Mutating a helical minibinder against a Varroa protein

The target was the Varroa coiled-coil-helix-coiled-coil-helix domain-containing protein 7, possibly just one domain of it.

Target sequence: MSKSNMRKDQNENNPCLREQEISLKCLEQNGYDKDKCGLQFLNYKRCKVFWTRVIRDRQSRGISPDLPPIEERARAKEEYLNIFGLH

Starting binder: MDKKKKKEVKKILKAIESSADVLWDFFPDGPSKDAQDILKTFTKKYKKFKKKFKKILKNPIDDKDVKEAKKVFKQFKKDFKKAVKEIQELEKN

Here is the predicted structure of the unmutated complex.
């Protein structure tokens, strides 16, 4: 598998990159003991589920791009937290 | 049998056993076929080592066994980080 040479920033395609890196850092700091990082993994999982729902909703409404661009994500997050009833 | 030696090997085994699940959890719904292949290759490699270490823990253990477990764990950490980077690069596409 070749890597894309046109992509500049994983953050454009991964709205949960910070949560993922926090989880990875927790593993490294705790000797790769998953049980010591449960909160970090849960936070990453919740982030992933949230943005998957956002993408699916935008797809169903015909909105492009499916994943909001980085500059729109704060607003999109607020809008979708309200739409899903997650305040 | 040295309780301290077994505790160290058990700690390594626990880290290896849990980490395949972590990799699958880290990447969102439906990782690409190529990402799945990386995950399967990583999991298969370390399933063999997990079986070996479970057997070692049922028997008397010496310094040679501990040294081998540490060597495998050092490689595991490198392979884990490599797998994460490769899959992250695939997810950019």
């Amino acid at each position: 598998m070749s890597k894309s040479n046109m992509r500049k920033d994983q953050n454009e395609n991964n709205p949960c990159l910070r949560e993922q890196e926090i989880s990875l850092k927790c593993l490294e700091q705790n000797g790769y003991d998953k049980d010591k990082c449960g909160l970090q993994f849960l936070n990453y999982k919740r982030c992933k589920v949230f943005w998957t729902r956002v993408i699916r909703d935008r797809q169903s409404r015909g909105i492009s791009p499916d994943l909001p661009p980085i500059e729109e994500r704060a607003r999109a997050k607020e809008e979708y937290l309200n739409i899903f009833g997650l305040h | 049998m040295d309780k301290k030696k077994k505790k160290e090997v058990k700690k390594i085994l626990k880290a290896i056993e849990s980490s395949a699940d972590v990799l699958w959890d880290f990447f969102p719904d439906g990782p690409s076929k190529d990402a799945q292949d990386i995950l399967k290759t990583f999991t298969k490699k370390y399933k063999k080592f997990k079986k070996k270490f479970k057997k070692i823990l049922k028997n008397p253990i010496d310094d040679k066994d501990v040294k081998e477990a540490k060597k495998v764990f050092k490689q595991f950490k490198k392979d884990f980080k490599k797998a994460v980077k490769e899959i992250q690069e695939l997810e950019k596409n």

All structures and binding outcomes here were computed, not measured in an assay.

The 93-residue binder lay with its first and third helices against the target. Binder Ala15, Phe73, Phe76, Lys77 and Phe80 gathered around Tyr32 in a target loop, while binder Lys14 and Asp21 formed salt bridges with the adjoining Asp33, Lys34 and Asp35. Binder Val22, Phe26 and Val84 covered a patch including target Leu24 and Phe41, and the end of the third helix reached target Gln10 and Asn13. Each step mutated the reference, meaning the best design so far, and was compared with it.

Step 1. P28M with Q88E was predicted to be very harmful. Binder Pro28, in a loop, had rested against target Lys48, and Gln88, on the third helix, had hydrogen-bonded to target Gln20. The variant could not be placed reliably, so the cause stayed uncertain, although glutamate lacks glutamine's hydrogen-bond donor. The starting design remained the reference.

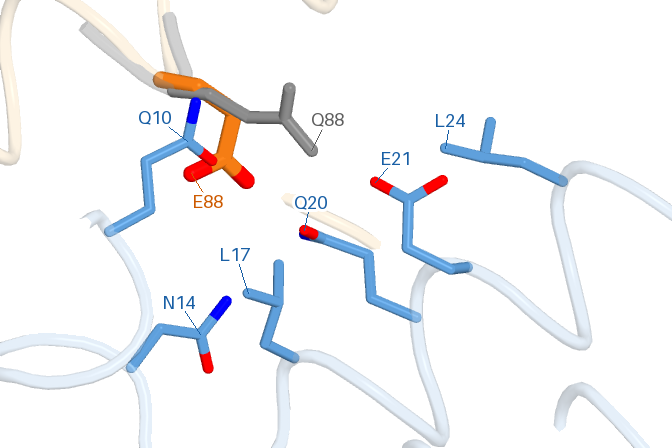
Q88E overlaid on the earlier pose near target Leu17, Gln20 and Glu21, with the old side chain gray, the new one orange and target residues blue. Throughout, dashed lines are the polar contacts of just the one model drawn; a bond that most other predictions lack is treated as absent in the text.

Step 2. P28G and K81R were predicted to be helpful, and both were kept. On the third helix, Lys81 had merely lain against target Glu28, whereas arginine formed a salt bridge with it. Gly28 gave up the contact with target Lys48, and binder Asp29 lost its bridge to Arg56, but binder Val22 and Phe27 gained packing on target Leu27 and Gln20, respectively. The new ion pair or a more flexible loop could explain the gain.

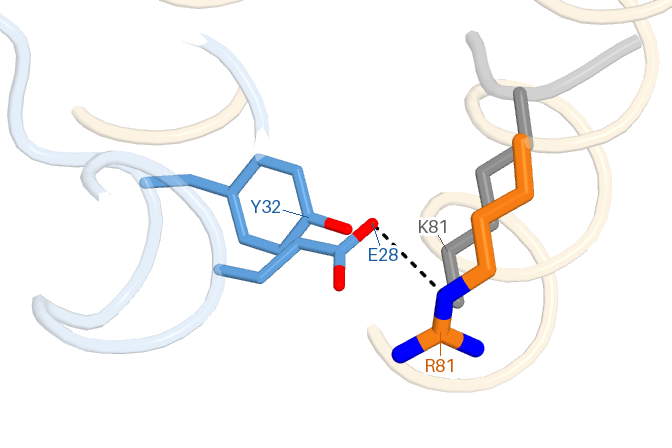
K81R beside target Glu28 and Tyr32.

Step 3. The combination S18D, F26Q and F80H was predicted to be helpful and became the reference. On the first helix, Gln26 gave up phenylalanine's contact with target Phe41 but hydrogen-bonded to Gln20 and Ser23 while still packing on Leu24 and Tyr44. An amide plausibly suits this partly polar surface. Asp18 kept serine's packing on target Lys34 and added a hydrogen bond to its backbone, despite lying near the like charges of Asp33 and Asp35. His80 retained target Tyr32 but lost Leu24. The three contributions could not be separated.

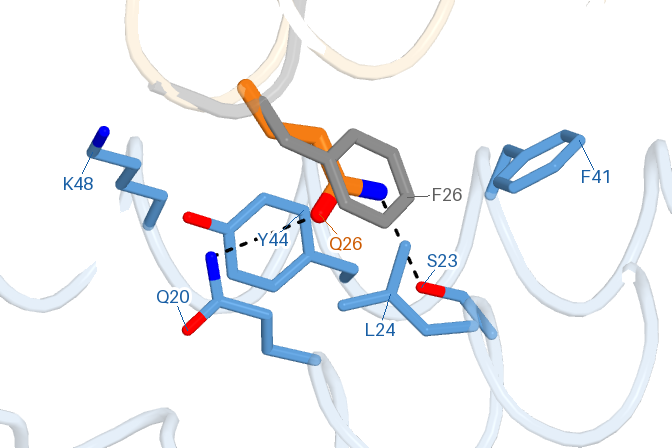
F26Q among target Gln20, Ser23, Leu24, Phe41 and Tyr44.

Step 4. A15G with K77I was predicted to be harmless but no improvement, leaving the reference unchanged. Without alanine's methyl group, position 15 on the first helix only grazed target Tyr32, while Ile77 on the third packed against the ring as lysine had. Binder Val22, His80 and Val84 each lost a contact, at no evident net cost.

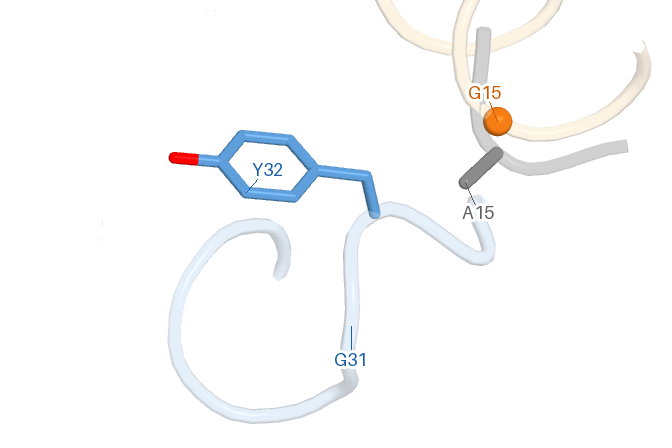
A15G near target Gly31 and Tyr32.

Step 5. M1S and K92A, near opposite ends of the binder, were predicted to be helpful and were carried forward. Neither methionine nor serine at position 1 contacted the target consistently. Lys92 had only brushed target Asn13, but Ala92 packed on Asp9 and Gln10 and made a backbone hydrogen bond with Asn13. Binder Glu89 also reached target Met6. Closer seating of the helix end was the likelier explanation.

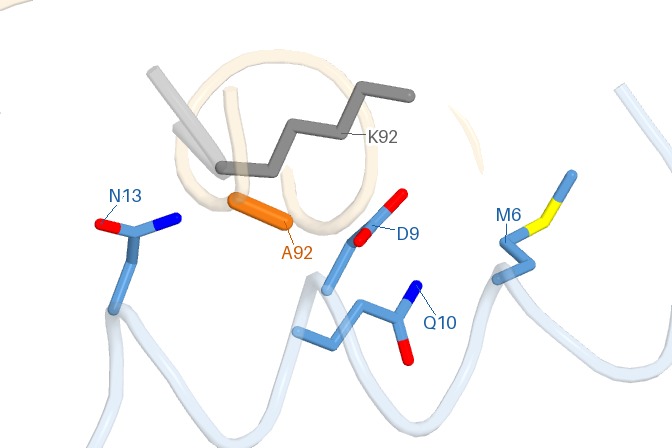
K92A near target Met6, Asp9, Gln10 and Asn13.

Step 6. Introducing Q26E and K77Q was predicted to be harmful, and the reference stood. Glu26 kept the hydrogen bond to target Ser23 and the packing on Leu24 and Tyr44, but lost the bond to Gln20. Gln77 still lay on target Tyr32. This suggested that position 26 was better served by a neutral amide, which can both donate and accept hydrogen bonds.

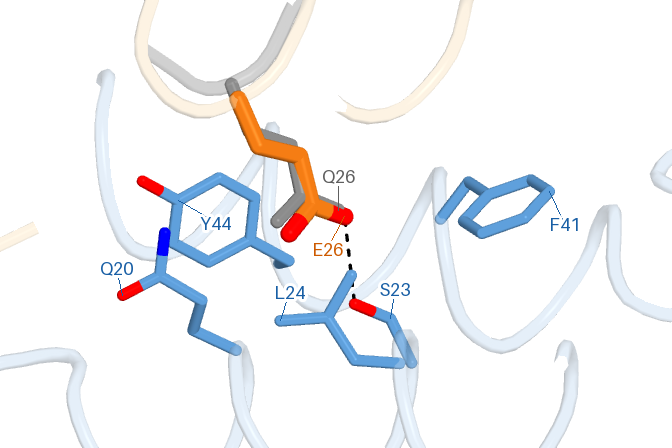
Q26E facing target Gln20, Ser23, Leu24 and Tyr44.

Step 7. D18Q with K77I was predicted to be harmful and was discarded. Gln18 removed the like-charge pairing and still packed on target Lys34, but lacked aspartate's bond to its backbone. Binder Ser19 gained a bond to the backbone of target Tyr32, yet binder Lys14 and Asp21 lost their bridges to Asp33 and Lys34, and Phe76 left Tyr32. Ile77 kept its packing and had been tolerated in step 4, so suspicion fell mainly on D18Q.

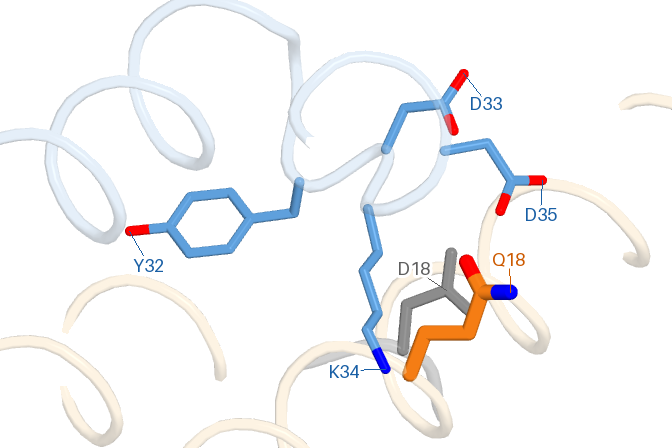
D18Q beside target Asp33, Lys34 and Asp35.

Step 8. For A15I with K77F, the predicted effect was very harmful, and neither was kept. Both larger side chains still packed on target Tyr32, and binder Ser19 gained contacts there. However, binder Lys14 lost its bridge to target Asp33, and Asp18 its bond to the Lys34 backbone. Added bulk around the tyrosine may have displaced the neighboring polar contacts.

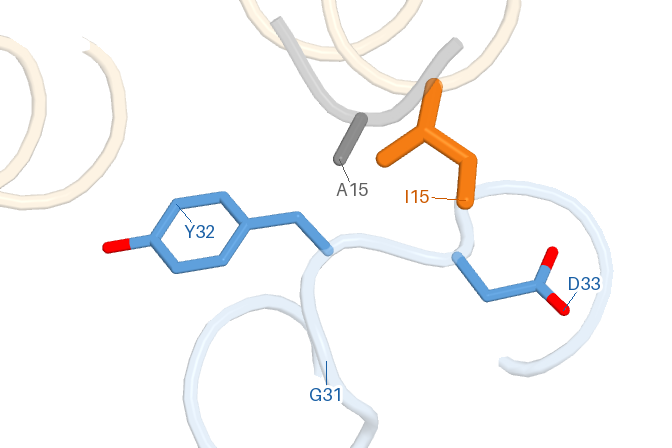
A15I against target Gly31, Tyr32 and Asp33.

Step 9. K14R and K77L were predicted to be harmful, so the reference was retained. On the first helix, Lys14 had bridged target Asp33 and Asp35, but arginine held no lasting contact despite carrying the same charge. Leu77 stayed on target Tyr32, though binder Phe76 slipped off it. The two lost salt bridges were the most plausible cause.

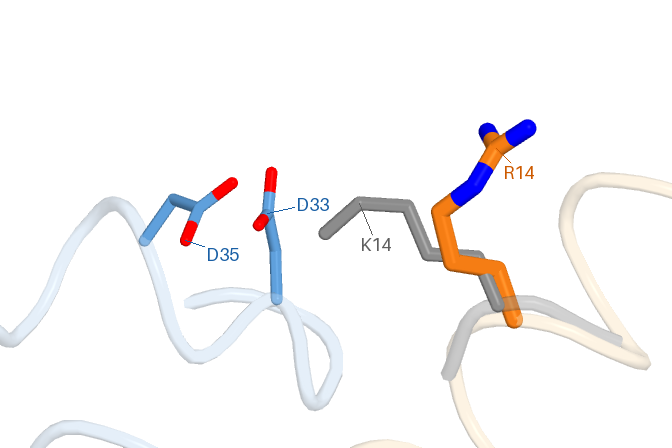
K14R near target Asp33 and Asp35.

Step 10. The pair A15W and V22D was predicted to be very harmful and was dropped. Binder Ala15 had fitted against target Tyr32, and Val22, further along the same helix, against Leu27, Lys34 and Phe41. No dependable binding arrangement emerged. Tryptophan may have been too large, or aspartate too costly to bury against leucine and phenylalanine.

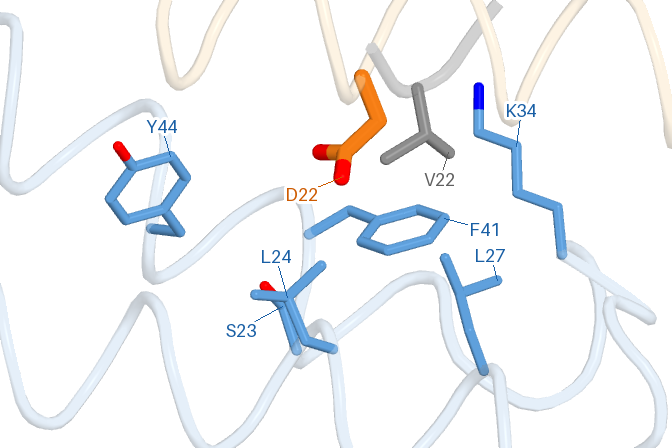
V22D among target Leu27, Lys34 and Phe41.

Step 11. Together, F76L, K77R and A92L on the third helix were predicted to be harmless, with no gain to justify replacing the reference. Leu76 lost phenylalanine's contact with target Tyr32, while Arg77 preserved lysine's. Leu92 packed on target Asp9 and Gln10 without alanine's backbone bond to Asn13. New packing by binder Lys14, Ser19 and Phe73 along the target loop may have compensated.

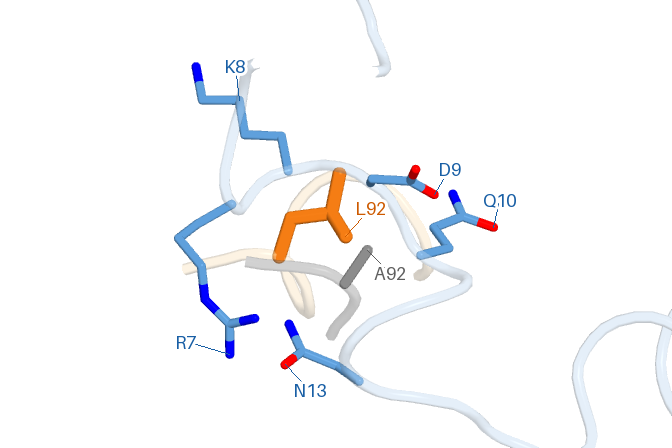
A92L near target Asp9, Gln10 and Asn13.

Step 12. E8A and S19G, both on the first helix, were predicted to be helpful and entered the reference. Position 8 had no regular target partner before or after, and Gly19, like serine, only skimmed target Leu27 and Tyr32. Binder Asp18 no longer lay close to target Asp35, but that had also happened in variants that did not improve. The contacts did not explain the gain.

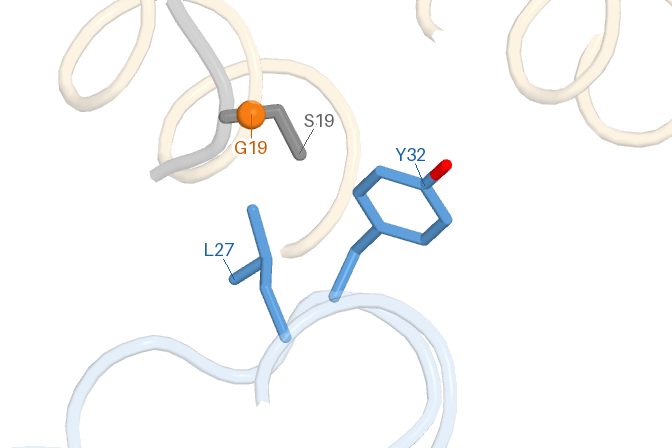
S19G near target Leu27 and Tyr32.

Step 13. F27W with R81F was predicted to be harmful and was set aside. Trp27, at the end of the first helix, packed on target Gln20 just as phenylalanine had. Phe81 lost both arginine's packing and its salt bridge with target Glu28. Together with step 2, this supported the inference that arginine suited this acidic neighbor.

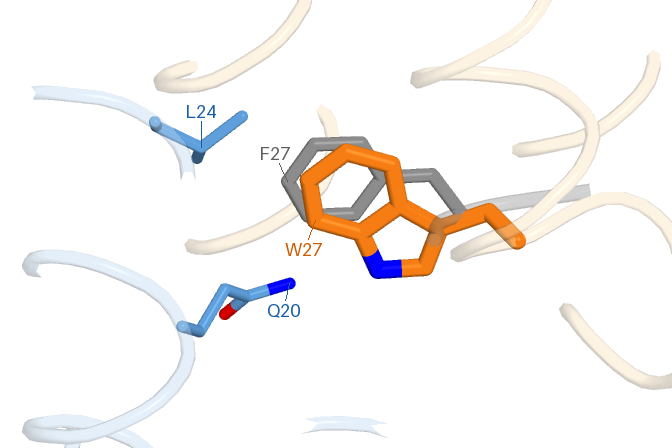
F27W beside target Gln20 and Leu24.

Step 14. Combining G19I and K77F was predicted to be very harmful, and the reference stayed in place. Gly19 had sat lightly by target Leu27 and Tyr32, with Lys77 packed on the tyrosine, but the variant's position could not be modelled with confidence. Crowding was plausible. K77F had also featured in the large loss of step 8, but neither step isolated it.

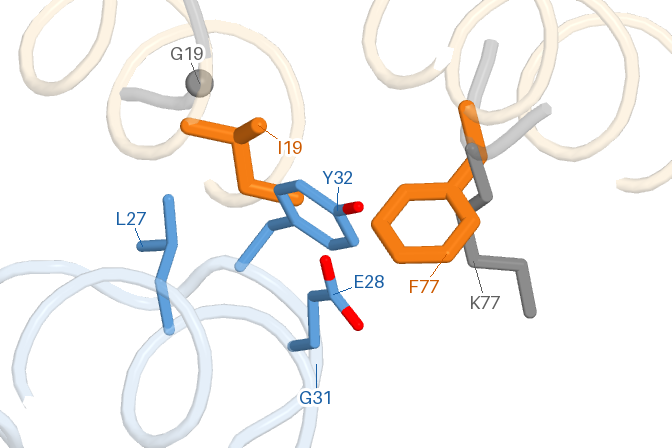
K77F and G19I overlaid on the earlier pose near target Leu27, Glu28, Gly31 and Tyr32.

Step 15. F27T and Q88Y were predicted to be very harmful and were not adopted. Thr27 lost phenylalanine's packing on target Gln20. Tyr88 packed on target Gln10, Leu17 and Gln20 and made a backbone hydrogen bond with Gln10, but lacked glutamine's bond to Gln20. Binder Gln26 added a backbone bond with target Lys48. These additions apparently could not replace the two original interactions with Gln20.

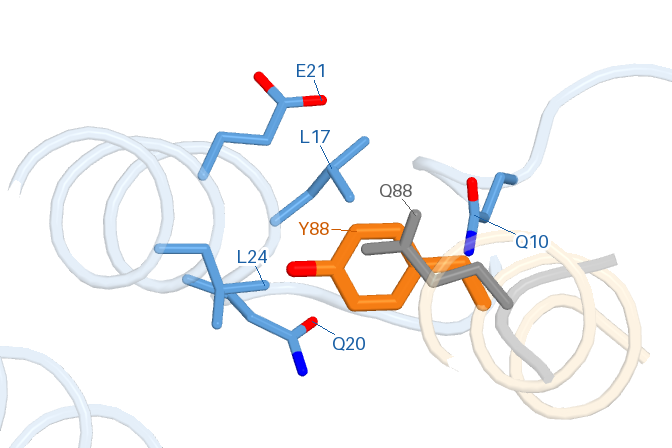
Q88Y near target Gln10, Leu17 and Gln20.

Step 16. The set D18R, D21Y and Q88T was predicted to be very harmful and was rejected. Arg18 bridged target Asp33 and Asp35 but lost aspartate's bond to the Lys34 backbone, and binder Lys14 lost both its bridges, perhaps through competition. Tyr21 only grazed target Lys34, where aspartate had formed a salt bridge. Thr88 exchanged the bond to target Gln20 for a backbone bond with Gln10. The new ion pairs seemingly just replaced existing ones while other polar contacts disappeared.

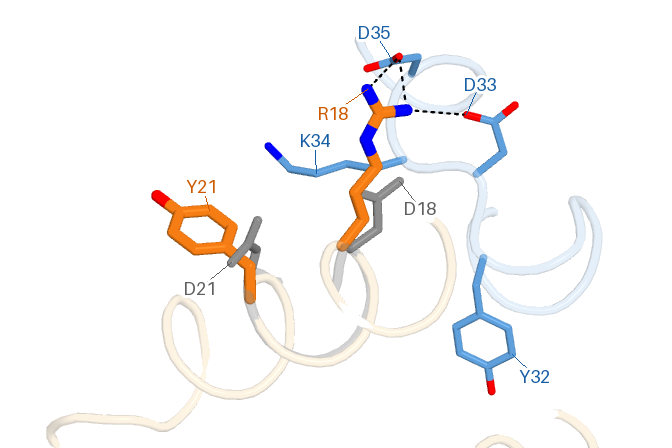
D18R and D21Y beside target Tyr32, Asp33, Lys34 and Asp35.

The best design was the reference from step 12, carrying M1S, E8A, S18D, S19G, F26Q, P28G, F80H, K81R and K92A. Its interface was modelled confidently, and it was predicted to bind far better than the start.

Final binder: SDKKKKKAVKKILKAIEDGADVLWDQFGDGPSKDAQDILKTFTKKYKKFKKKFKKILKNPIDDKDVKEAKKVFKQFKKDHRKAVKEIQELEAN

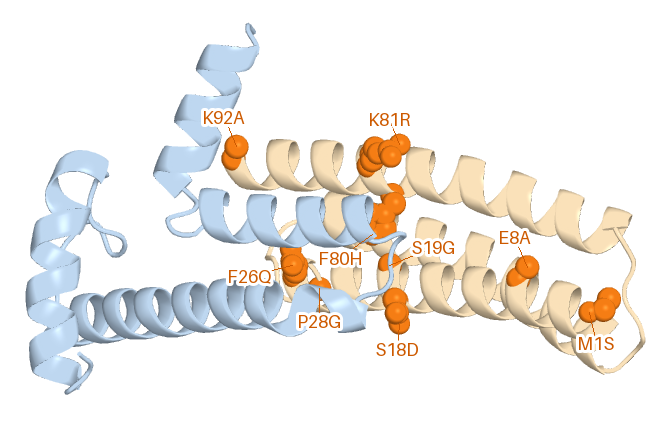
The final complex, with the target pale blue, the binder pale orange and side chains that differ from the start as orange spheres.

Because mutations always came in groups, preferences at single positions remain inferences. Around target Tyr32, the predictions favored small residues at binder positions 15 and 19, with Phe73, Phe76, Lys77 and His80 packing on the ring. Along target Asp33, Lys34 and Asp35, they favored binder Lys14, Asp18 and Asp21, despite the like charges near Asp18. Nonpolar Val22 and Val84 covered target Leu27, Phe41 and Leu24, and Arg81 complemented target Glu28. Target Gln20 was best served by neutral amides at 26 and 88 and an aromatic ring at 27, while alanine sufficed at 92. The predictions disfavored added bulk around Tyr32, acids at 22, 26 or 88, and changes that sacrificed the salt bridges of binder Lys14, Asp21 or Arg81.